# Designing a minibinder against a MarR family regulator

The target is a MarR family transcriptional regulator from Actinomycetes: MIKEYSDEEVAAQPIGAWSGEAYRLVVGALREALAVESLTQPHWWTLNHVAGKPGEWTREALVRRLARYDDLGIDFDAVFDDLVARGWMLERDGLTLTEAGEAGRLRARDRNARVHARTHEGVDRGDFVTTINILRRMVANLGGDGNLPD

The starting design is a 93-residue minibinder: SEAIRQKIIAALERMIRKTEEVLEKHKLSEEQKEQLREFIKLLKEAKEKVEARDFEGGAEKLREALEVIGQGAALEVLMPYRAIILRIIKLLS

Co-folded model of the target and the binder:
Amino acid sequence: MIKEYSDEEVAAQPIGAWSGEAYRLVVGALREALAVESLTQPHWWTLNHVAGKPGEWTREALVRRLARYDDLGIDFDAVFDDLVARGWMLERDGLTLTEAGEAGRLRARDRNARVHARTHEGVDRGDFVTTINILRRMVANLGGDGNLPD
Amino acid sequence: SEAIRQKIIAALERMIRKTEEVLEKHKLSEEQKEQLREFIKLLKEAKEKVEARDFEGGAEKLREALEVIGQGAALEVLMPYRAIILRIIKLLS
Repeated sequence: MIKEYSDEEVAAQPIGAWSGEAYRLVVGALREALAVESLTQPHWWTLNHVAGKPGEWTREALVRRLARYDDLGIDFDAVFDDLVARGWMLERDGLTLTEAGEAGRLRARDRNARVHARTHEGVDRGDFVTTINILRRMVANLGGDGNLPD
Repeated sequence: SEAIRQKIIAALERMIRKTEEVLEKHKLSEEQKEQLREFIKLLKEAKEKVEARDFEGGAEKLREALEVIGQGAALEVLMPYRAIILRIIKLLS
């Protein structure tokens, strides 16, 4: 339940506090959804890359691809070994998902979709678009990239 | 067997080394650092137990390490090791 406030009260609120709290809660909910089956974001990235190009990734190539976006020092070999050990992924000439792995990927996708739906509950589409565009302008004002990802 | 014991020791050493590298080289909250330090400590104790052929003692330390993973502060760093640790526990049992 959200308490109502005057426009003046809302306009006085610090953007950093609200954007930070929203980020923590949204990211936390996505992490929790993945954790239901002992997955992490790196597991999710791996499953999607392998599903998108079955048999085309060597282990080394996929590590290089995923490590470019990793600020934590994730042990991707351990991620791949975990997926192989649970029977979701095979490593022959290249990486492929098993039937169990594709089914697991789709369950994770569905859980993430439910987080998205829950996040948007009571949020008008037009208001959401406006909010994103406002954030893009603030990012640009401070020297960031206000453009949508490719 | 001795070959299996050496494989377990090598796996423990790798996990310790990788976790120490994260602790040293990456920006972490104090809660995350403490979780990684506790995980490393438990793996080192498990390794000592396995080296001494105290396999049940080693398995107990690894069950404690699984609890540390479940606490969640550094989940993305540690979760990939959960399956390997469970396999090692089975082999020690």

The site combines helical target residues (Arg31, Glu32, Ala35, Gln41 to His43, Asp77 to Val79, Asp82 and Ala85) with loop residues (Ser38, Thr40 and Asp71 to Asp75). The binder meets it with helix 1, the loop that follows, and helix 4.

All structures and binding effects here are computed predictions, not experimental findings. Each variant is built on and compared with the template, meaning the best design so far. Swaps always refer to binder residues.

## 1. E76R

Q: What does E76R, a charge reversal in helix 4, do?

A: It brings a large predicted loss. The binder's Glu76 rests against target Thr40 and Gln41, whereas the arginine variant has no reliable bound arrangement. A longer, positive side chain may be a poor match here, with target Arg31 nearby.

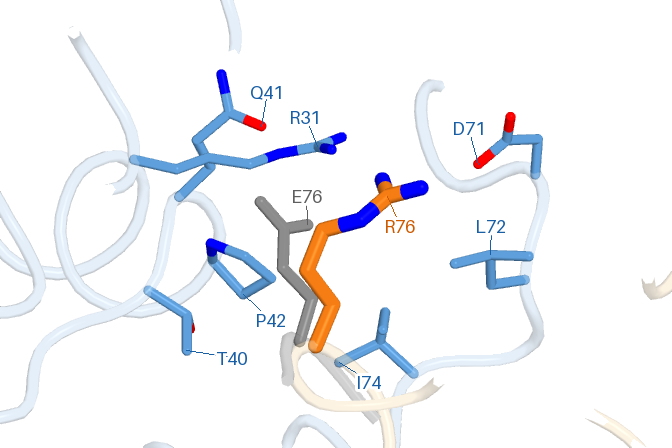
E76R near target Arg31, Thr40 and Gln41, with the old side chain in gray, the new one in orange and target residues in blue. These views use one predicted model apiece and draw its polar contacts as dashes; the text goes by what most predictions agree on, which may be fewer bonds.

## 2. G72A+V77A+P80D

Q: How does G72A+V77A+P80D, all in helix 4, fare?

A: The calculation strongly disfavors it. In the template, binder Gly72 has no lasting contact, Val77 grazes target Leu72 and Ile74, and Pro80 sits on target Ala78 and Val79. The variant cannot be placed with confidence. Putting a charge against that nonpolar patch is a plausible cause, but the swaps are not tested separately.

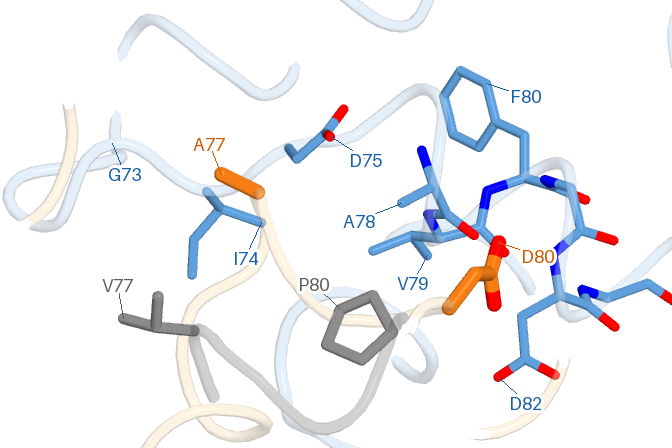
P80D and V77A, laid onto the template's pose, near target Ile74, Ala78 and Val79.

## 3. R14M

Q: What follows from R14M in helix 1?

A: Predicted affinity falls sharply. Binder Arg14 forms a salt bridge with target Asp75, and with methionine no dependable pose emerges. Methionine is long and flexible but uncharged, so the charge pairing is probably what matters.

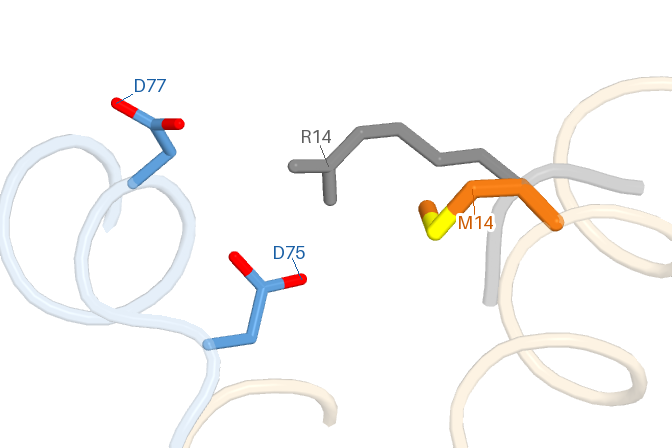
R14M beside target Asp75 and Asp77.

## 4. V22T

Q: Threonine is about the size of valine, so what is the effect of V22T in helix 1?

A: The predicted effect is negative. Binder Val22 packs against target Gly73, while Thr22 hydrogen-bonds to that residue's backbone. A polar group must shed water to make such a bond, and here the exchange seems to be worth less than nonpolar packing. The template keeps valine.

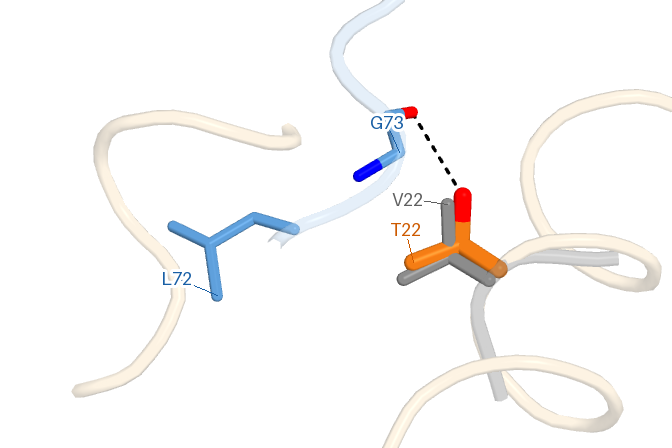
V22T beside target Leu72 and Gly73.

## 5. L75R

Q: What happens with L75R in helix 4?

A: It gives a large predicted gain and becomes the template. Binder Leu75 only brushes target Arg31, Ala35 and Thr40. Arg75 lies against target Ala35 and hydrogen-bonds to the backbone of target Leu39. Arginine probably suits this spot because its stem can pack while its tip reaches a polar partner.

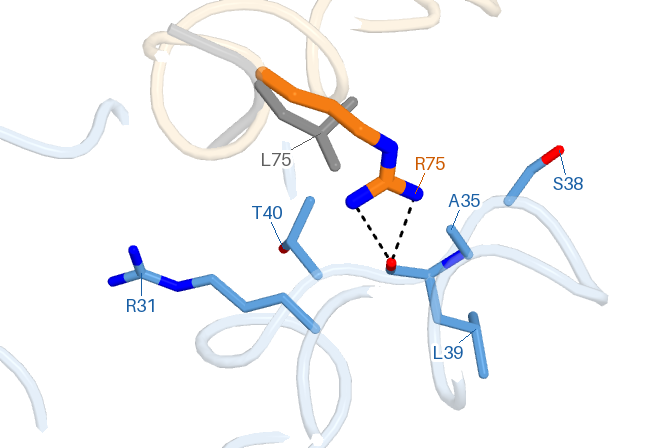
L75R among target Arg31, Ala35, Leu39 and Thr40.

## 6. H26Y+K27P+K90E

Q: How does H26Y+K27P+K90E, which alters the loop after helix 1 and the end of helix 4, compare?

A: The calculation favors it, and all three swaps enter the template. Binder His26 hydrogen-bonds to the backbone of target Asp71 and packs on target Leu72 and Gly73. Tyr26 gives up that bond and lies against all these residues. Binder positions 27 and 90 make no steady contact before or after. The broader ring may help, or proline may stiffen the loop, but no single swap can be credited.

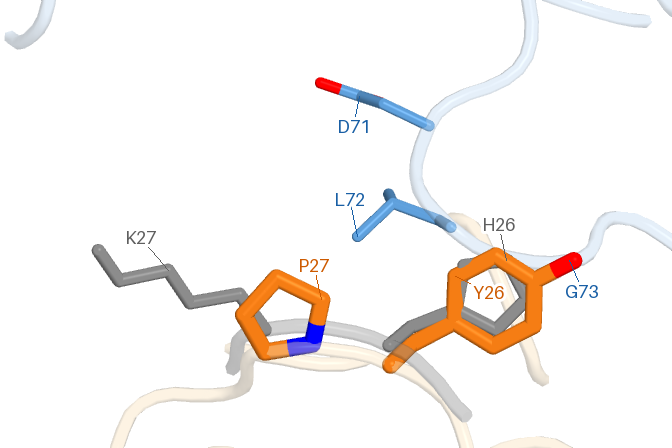
H26Y and K27P near target Asp71, Leu72 and Gly73.

## 7. E76G

Q: What is the result of E76G, which removes a helix 4 side chain?

A: It is predicted to weaken binding greatly. In the current template, binder Glu76 packs against target Arg31, Thr40 and Gln41, makes a salt bridge with Arg31, and hydrogen-bonds to the backbone of Gln41. The glycine variant has no trustworthy pose. Glycine cannot supply these side-chain interactions and may also loosen the helix.

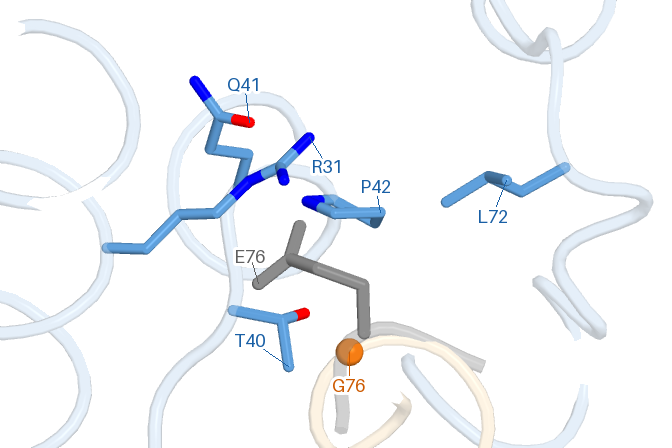
E76G near target Arg31, Thr40 and Gln41.

## 8. E76K

Q: And E76K, with lysine at the same position?

A: The predicted effect is strongly negative, and the binder's placement becomes uncertain. Lysine has a stem that could pack, but its positive tip would be expected to repel target Arg31, which glutamate attracts. This agrees with the arginine result.

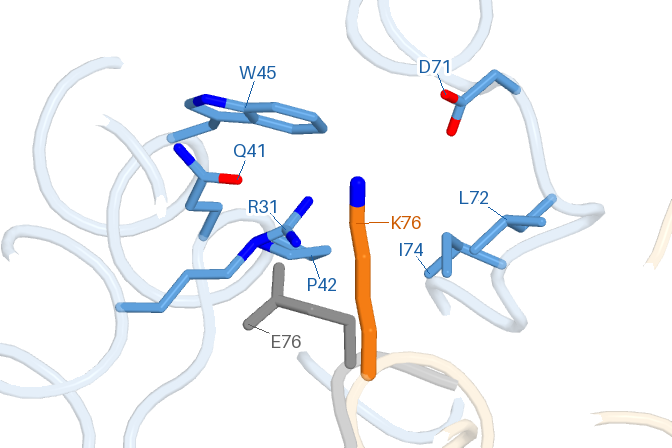
E76K near target Arg31, Gln41 and Asp71.

## 9. R14T+E76D+A83Q

Q: Where does R14T+E76D+A83Q, spanning helices 1 and 4, land?

A: Predicted affinity falls steeply, with no credible complex to inspect. Binder Thr14 lacks the charge that pairs with target Asp75. Asp76 keeps its charge but has less reach toward target Arg31, and Gln83 adds bulk where alanine rests on target Asp82. Given R14M, losing the arginine may be enough, so aspartate at 76 cannot be judged alone.

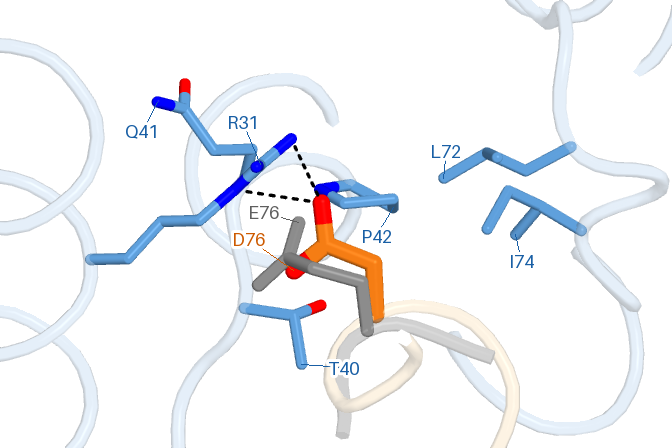
E76D near target Arg31, Thr40 and Gln41.

## 10. R82D

Q: What does R82D, another charge reversal in helix 4, bring?

A: A large predicted loss. Binder Arg82 lies close to the like charge of target Arg86, so an acid might seem a natural fit, yet the variant has no well-defined pose. The template's contacts do not explain this. One possibility is that aspartate, a poor helix former, unsettles helix 4.

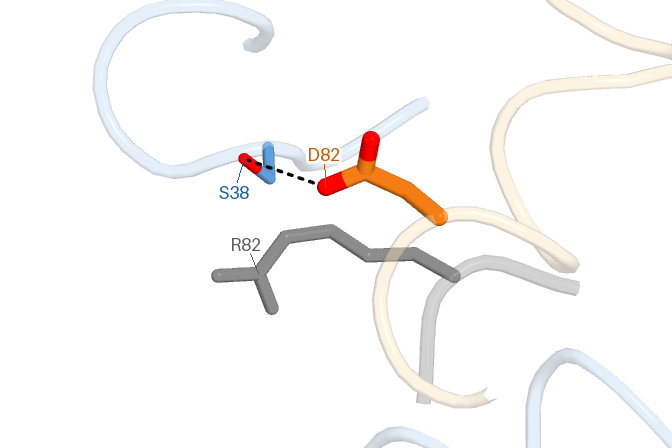
R82D near target Ser38.

## 11. Y81F

Q: How does the calculation treat Y81F, which removes a hydroxyl group in helix 4?

A: The swap is heavily disfavored. Binder Tyr81 packs on target Asp75 and Ala78 and hydrogen-bonds to Asp75. Phe81 keeps the packing but loses the bond. This unusually clean comparison suggests that the hydroxyl matters, probably because a partly covered carboxylate needs a hydrogen-bond donor.

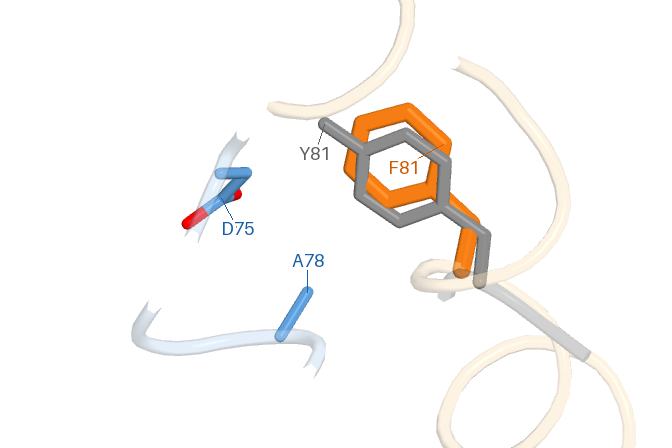
Y81F beside target Asp75 and Ala78.

## 12. G72P

Q: What comes of G72P, which exchanges the most flexible residue for the most rigid in helix 4?

A: Predicted affinity rises, and the swap is carried forward. Binder Gly72 has no stable contact, and Pro72 only skims target Glu32. Elsewhere, binder Arg75 trades its bond to the target Leu39 backbone for a salt bridge with target Glu32, and binder Ala83 gains a backbone hydrogen bond to target Asp82. Proline may therefore act indirectly, by steadying the backbone and adjusting how the helix sits.

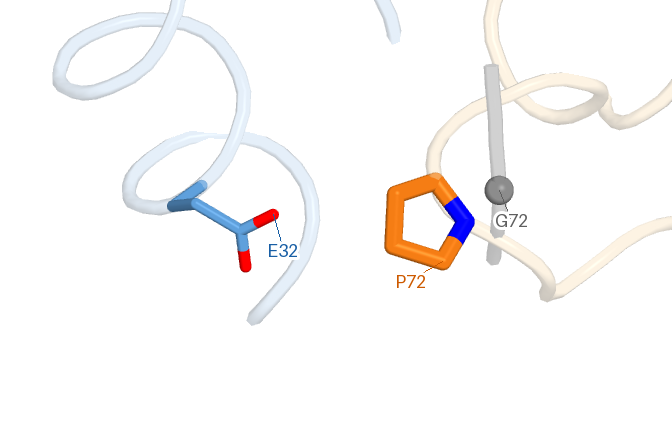
G72P near target Glu32.

## 13. E76P

Q: What about a proline further along the helix, in E76P?

A: This one is predicted to weaken binding markedly. Binder Pro76 still touches target Arg31, but glutamate's salt bridge and its contacts with target Thr40 and Gln41 are gone. Binder Ala83 also loses its backbone bond to target Asp82. As with the other replacements here, the likely problem is the missing long, acidic side chain, and proline may distort the helix too.

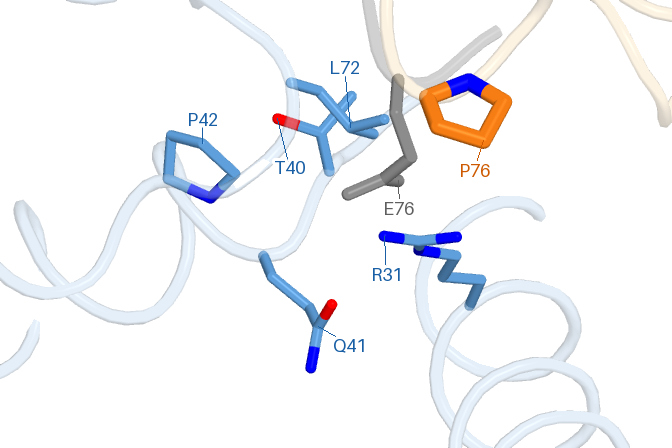
E76P near target Arg31, Thr40 and Gln41.

## 14. K18E+Q32E+R82N

Q: How does K18E+Q32E+R82N, spread over helices 1, 2 and 4, turn out?

A: The result is a large predicted loss, with no convincing pose. The original contacts are all light: binder Lys18 with target Asp75, Gln32 with target Leu72, and Arg82 with target Ser38 and Asp82. Each swap makes the binder more negative, which may suit this acid-rich site poorly. That would also fit R82D, though the blame cannot be divided here.

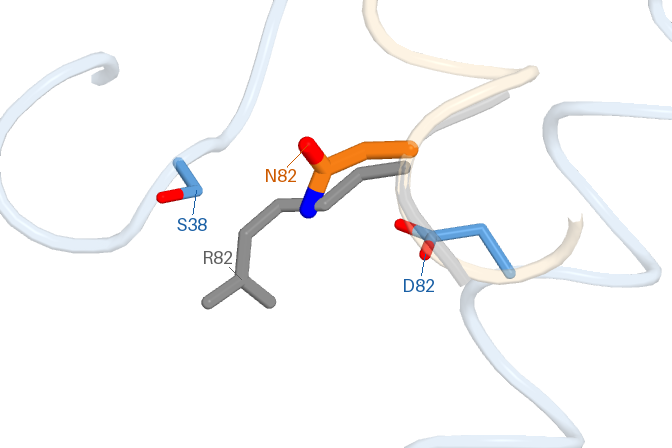
R82N, laid onto the template's pose, near target Ser38 and Asp82.

## 15. Y26I

Q: What does Y26I do in the loop after helix 1?

A: Predicted affinity is essentially unchanged, and the template keeps tyrosine. Binder Ile26 retains the packing on target Leu72 and Gly73 but no longer touches target Asp71, while binder Glu76 picks up contact with Leu72. Covering Leu72 and Gly73 seems not to require an aromatic ring.

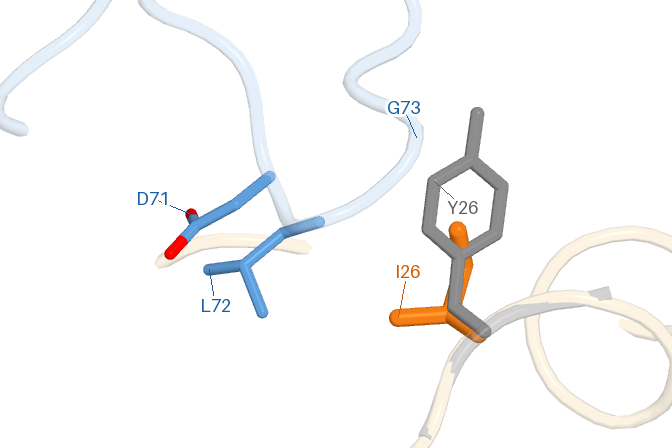
Y26I beside target Asp71, Leu72 and Gly73.

## 16. R75M+V77I+Y81D

Q: What is the outcome of R75M+V77I+Y81D in helix 4?

A: The calculation disfavors it by a wide margin and settles on no reliable pose. Binder Met75 cannot keep the salt bridge to target Glu32, and Ile77 enlarges a valine that now packs on target Leu72. Asp81 puts an acid where tyrosine bonds to target Asp75. Y81F suggests that losing the tyrosine could suffice, but the other swaps may contribute.

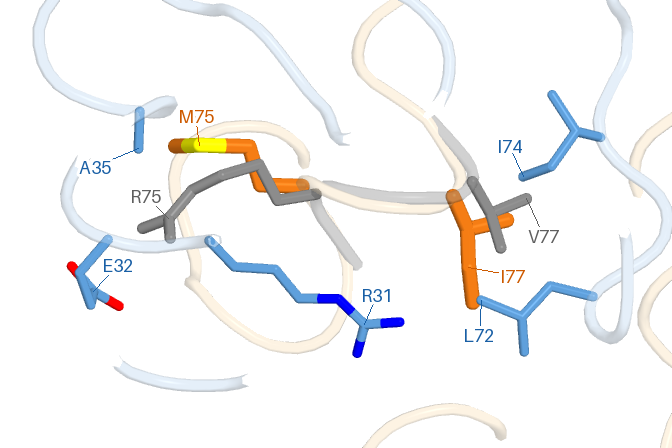
R75M and V77I, laid onto the template's pose, near target Glu32, Ala35 and Leu72.

## 17. R14E+P72R+A83R

Q: How does R14E+P72R+A83R, with a new charge at each position, fare?

A: The predicted effect is strongly negative, and the bound arrangement is unresolved. Binder Glu14 would face target Asp75 with a like charge. Arg72 removes the proline next to target Glu32, and Arg83 may crowd the spot where alanine meets target Asp82. The new arginines have acids nearby, but any benefit is hidden in this combination.

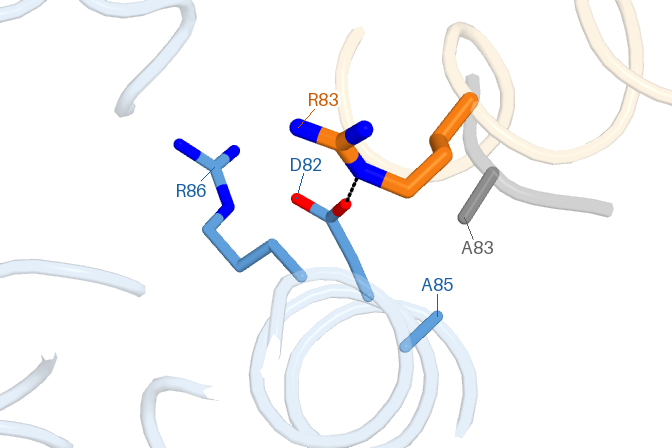
A83R near target Asp82, Ala85 and Arg86.

## 18. Y81A

Q: What happens when Y81A trims a helix 4 side chain to a methyl group?

A: Predicted affinity falls a long way. Alanine has neither the hydroxyl that bonds to target Asp75 nor the ring that covers target Asp75 and Ala78. Phenylalanine at least retains a pose and this variant does not, suggesting that both parts of tyrosine contribute.

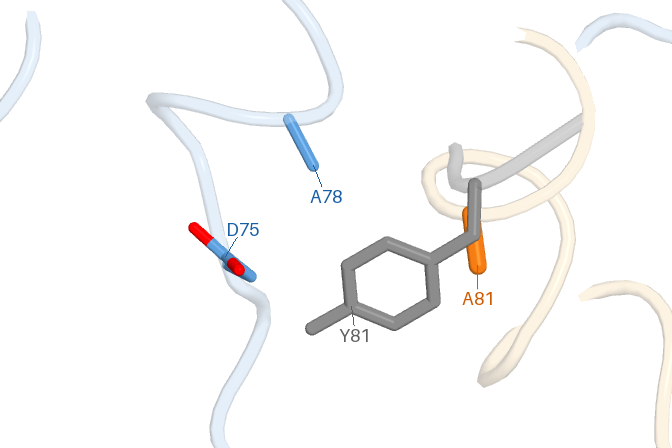
Y81A, laid onto the template's pose, beside target Asp75 and Ala78.

## The final design

The best design overall is the variant from trial 12: SEAIRQKIIAALERMIRKTEEVLEKYPLSEEQKEQLREFIKLLKEAKEKVEARDFEGGAEKLREALEVIGQPAAREVLMPYRAIILRIIELLS

It carries H26Y+K27P+G72P+L75R+K90E. It shows a large predicted gain over the start, and its interface is modelled with confidence.

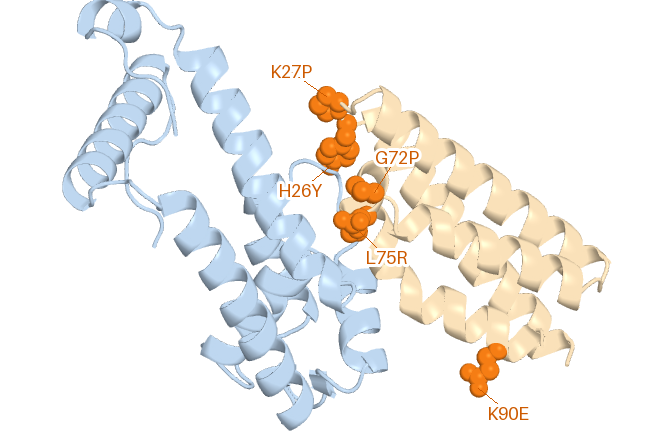
The whole final complex, with the target in pale blue, the binder in pale orange and side chains that differ from the start as orange spheres.

## What this target wants

The predictions favor specific polar pairings framed by close packing. Target Asp75 is best met by both binder Arg14 and the hydroxyl of binder Tyr81. Binder position 76 wants glutamate, which pairs with target Arg31 and fits against target Thr40 and Gln41. Position 75 favors arginine over leucine, lying on target Ala35 and reaching target Glu32, and position 72 favors proline over glycine.

On the target's Leu72 and Gly73, the predictions favor largely nonpolar cover: valine at binder position 22, and tyrosine or isoleucine at 26. Binder Val77 on target Leu72, Met79 on target Ser38 and Thr40, Pro80 on target His43, Ala78 and Val79, and Ala83 on target Asp82 complete the interface, though none is tested alone.

The calculation argues against positive residues, glycine or proline at binder position 76, against removing the charge at 14 or the hydroxyl at 81, and against threonine at 22. It also favors keeping binder Arg82 despite its light contacts and, more tentatively, avoiding added negative charge near the target's aspartates.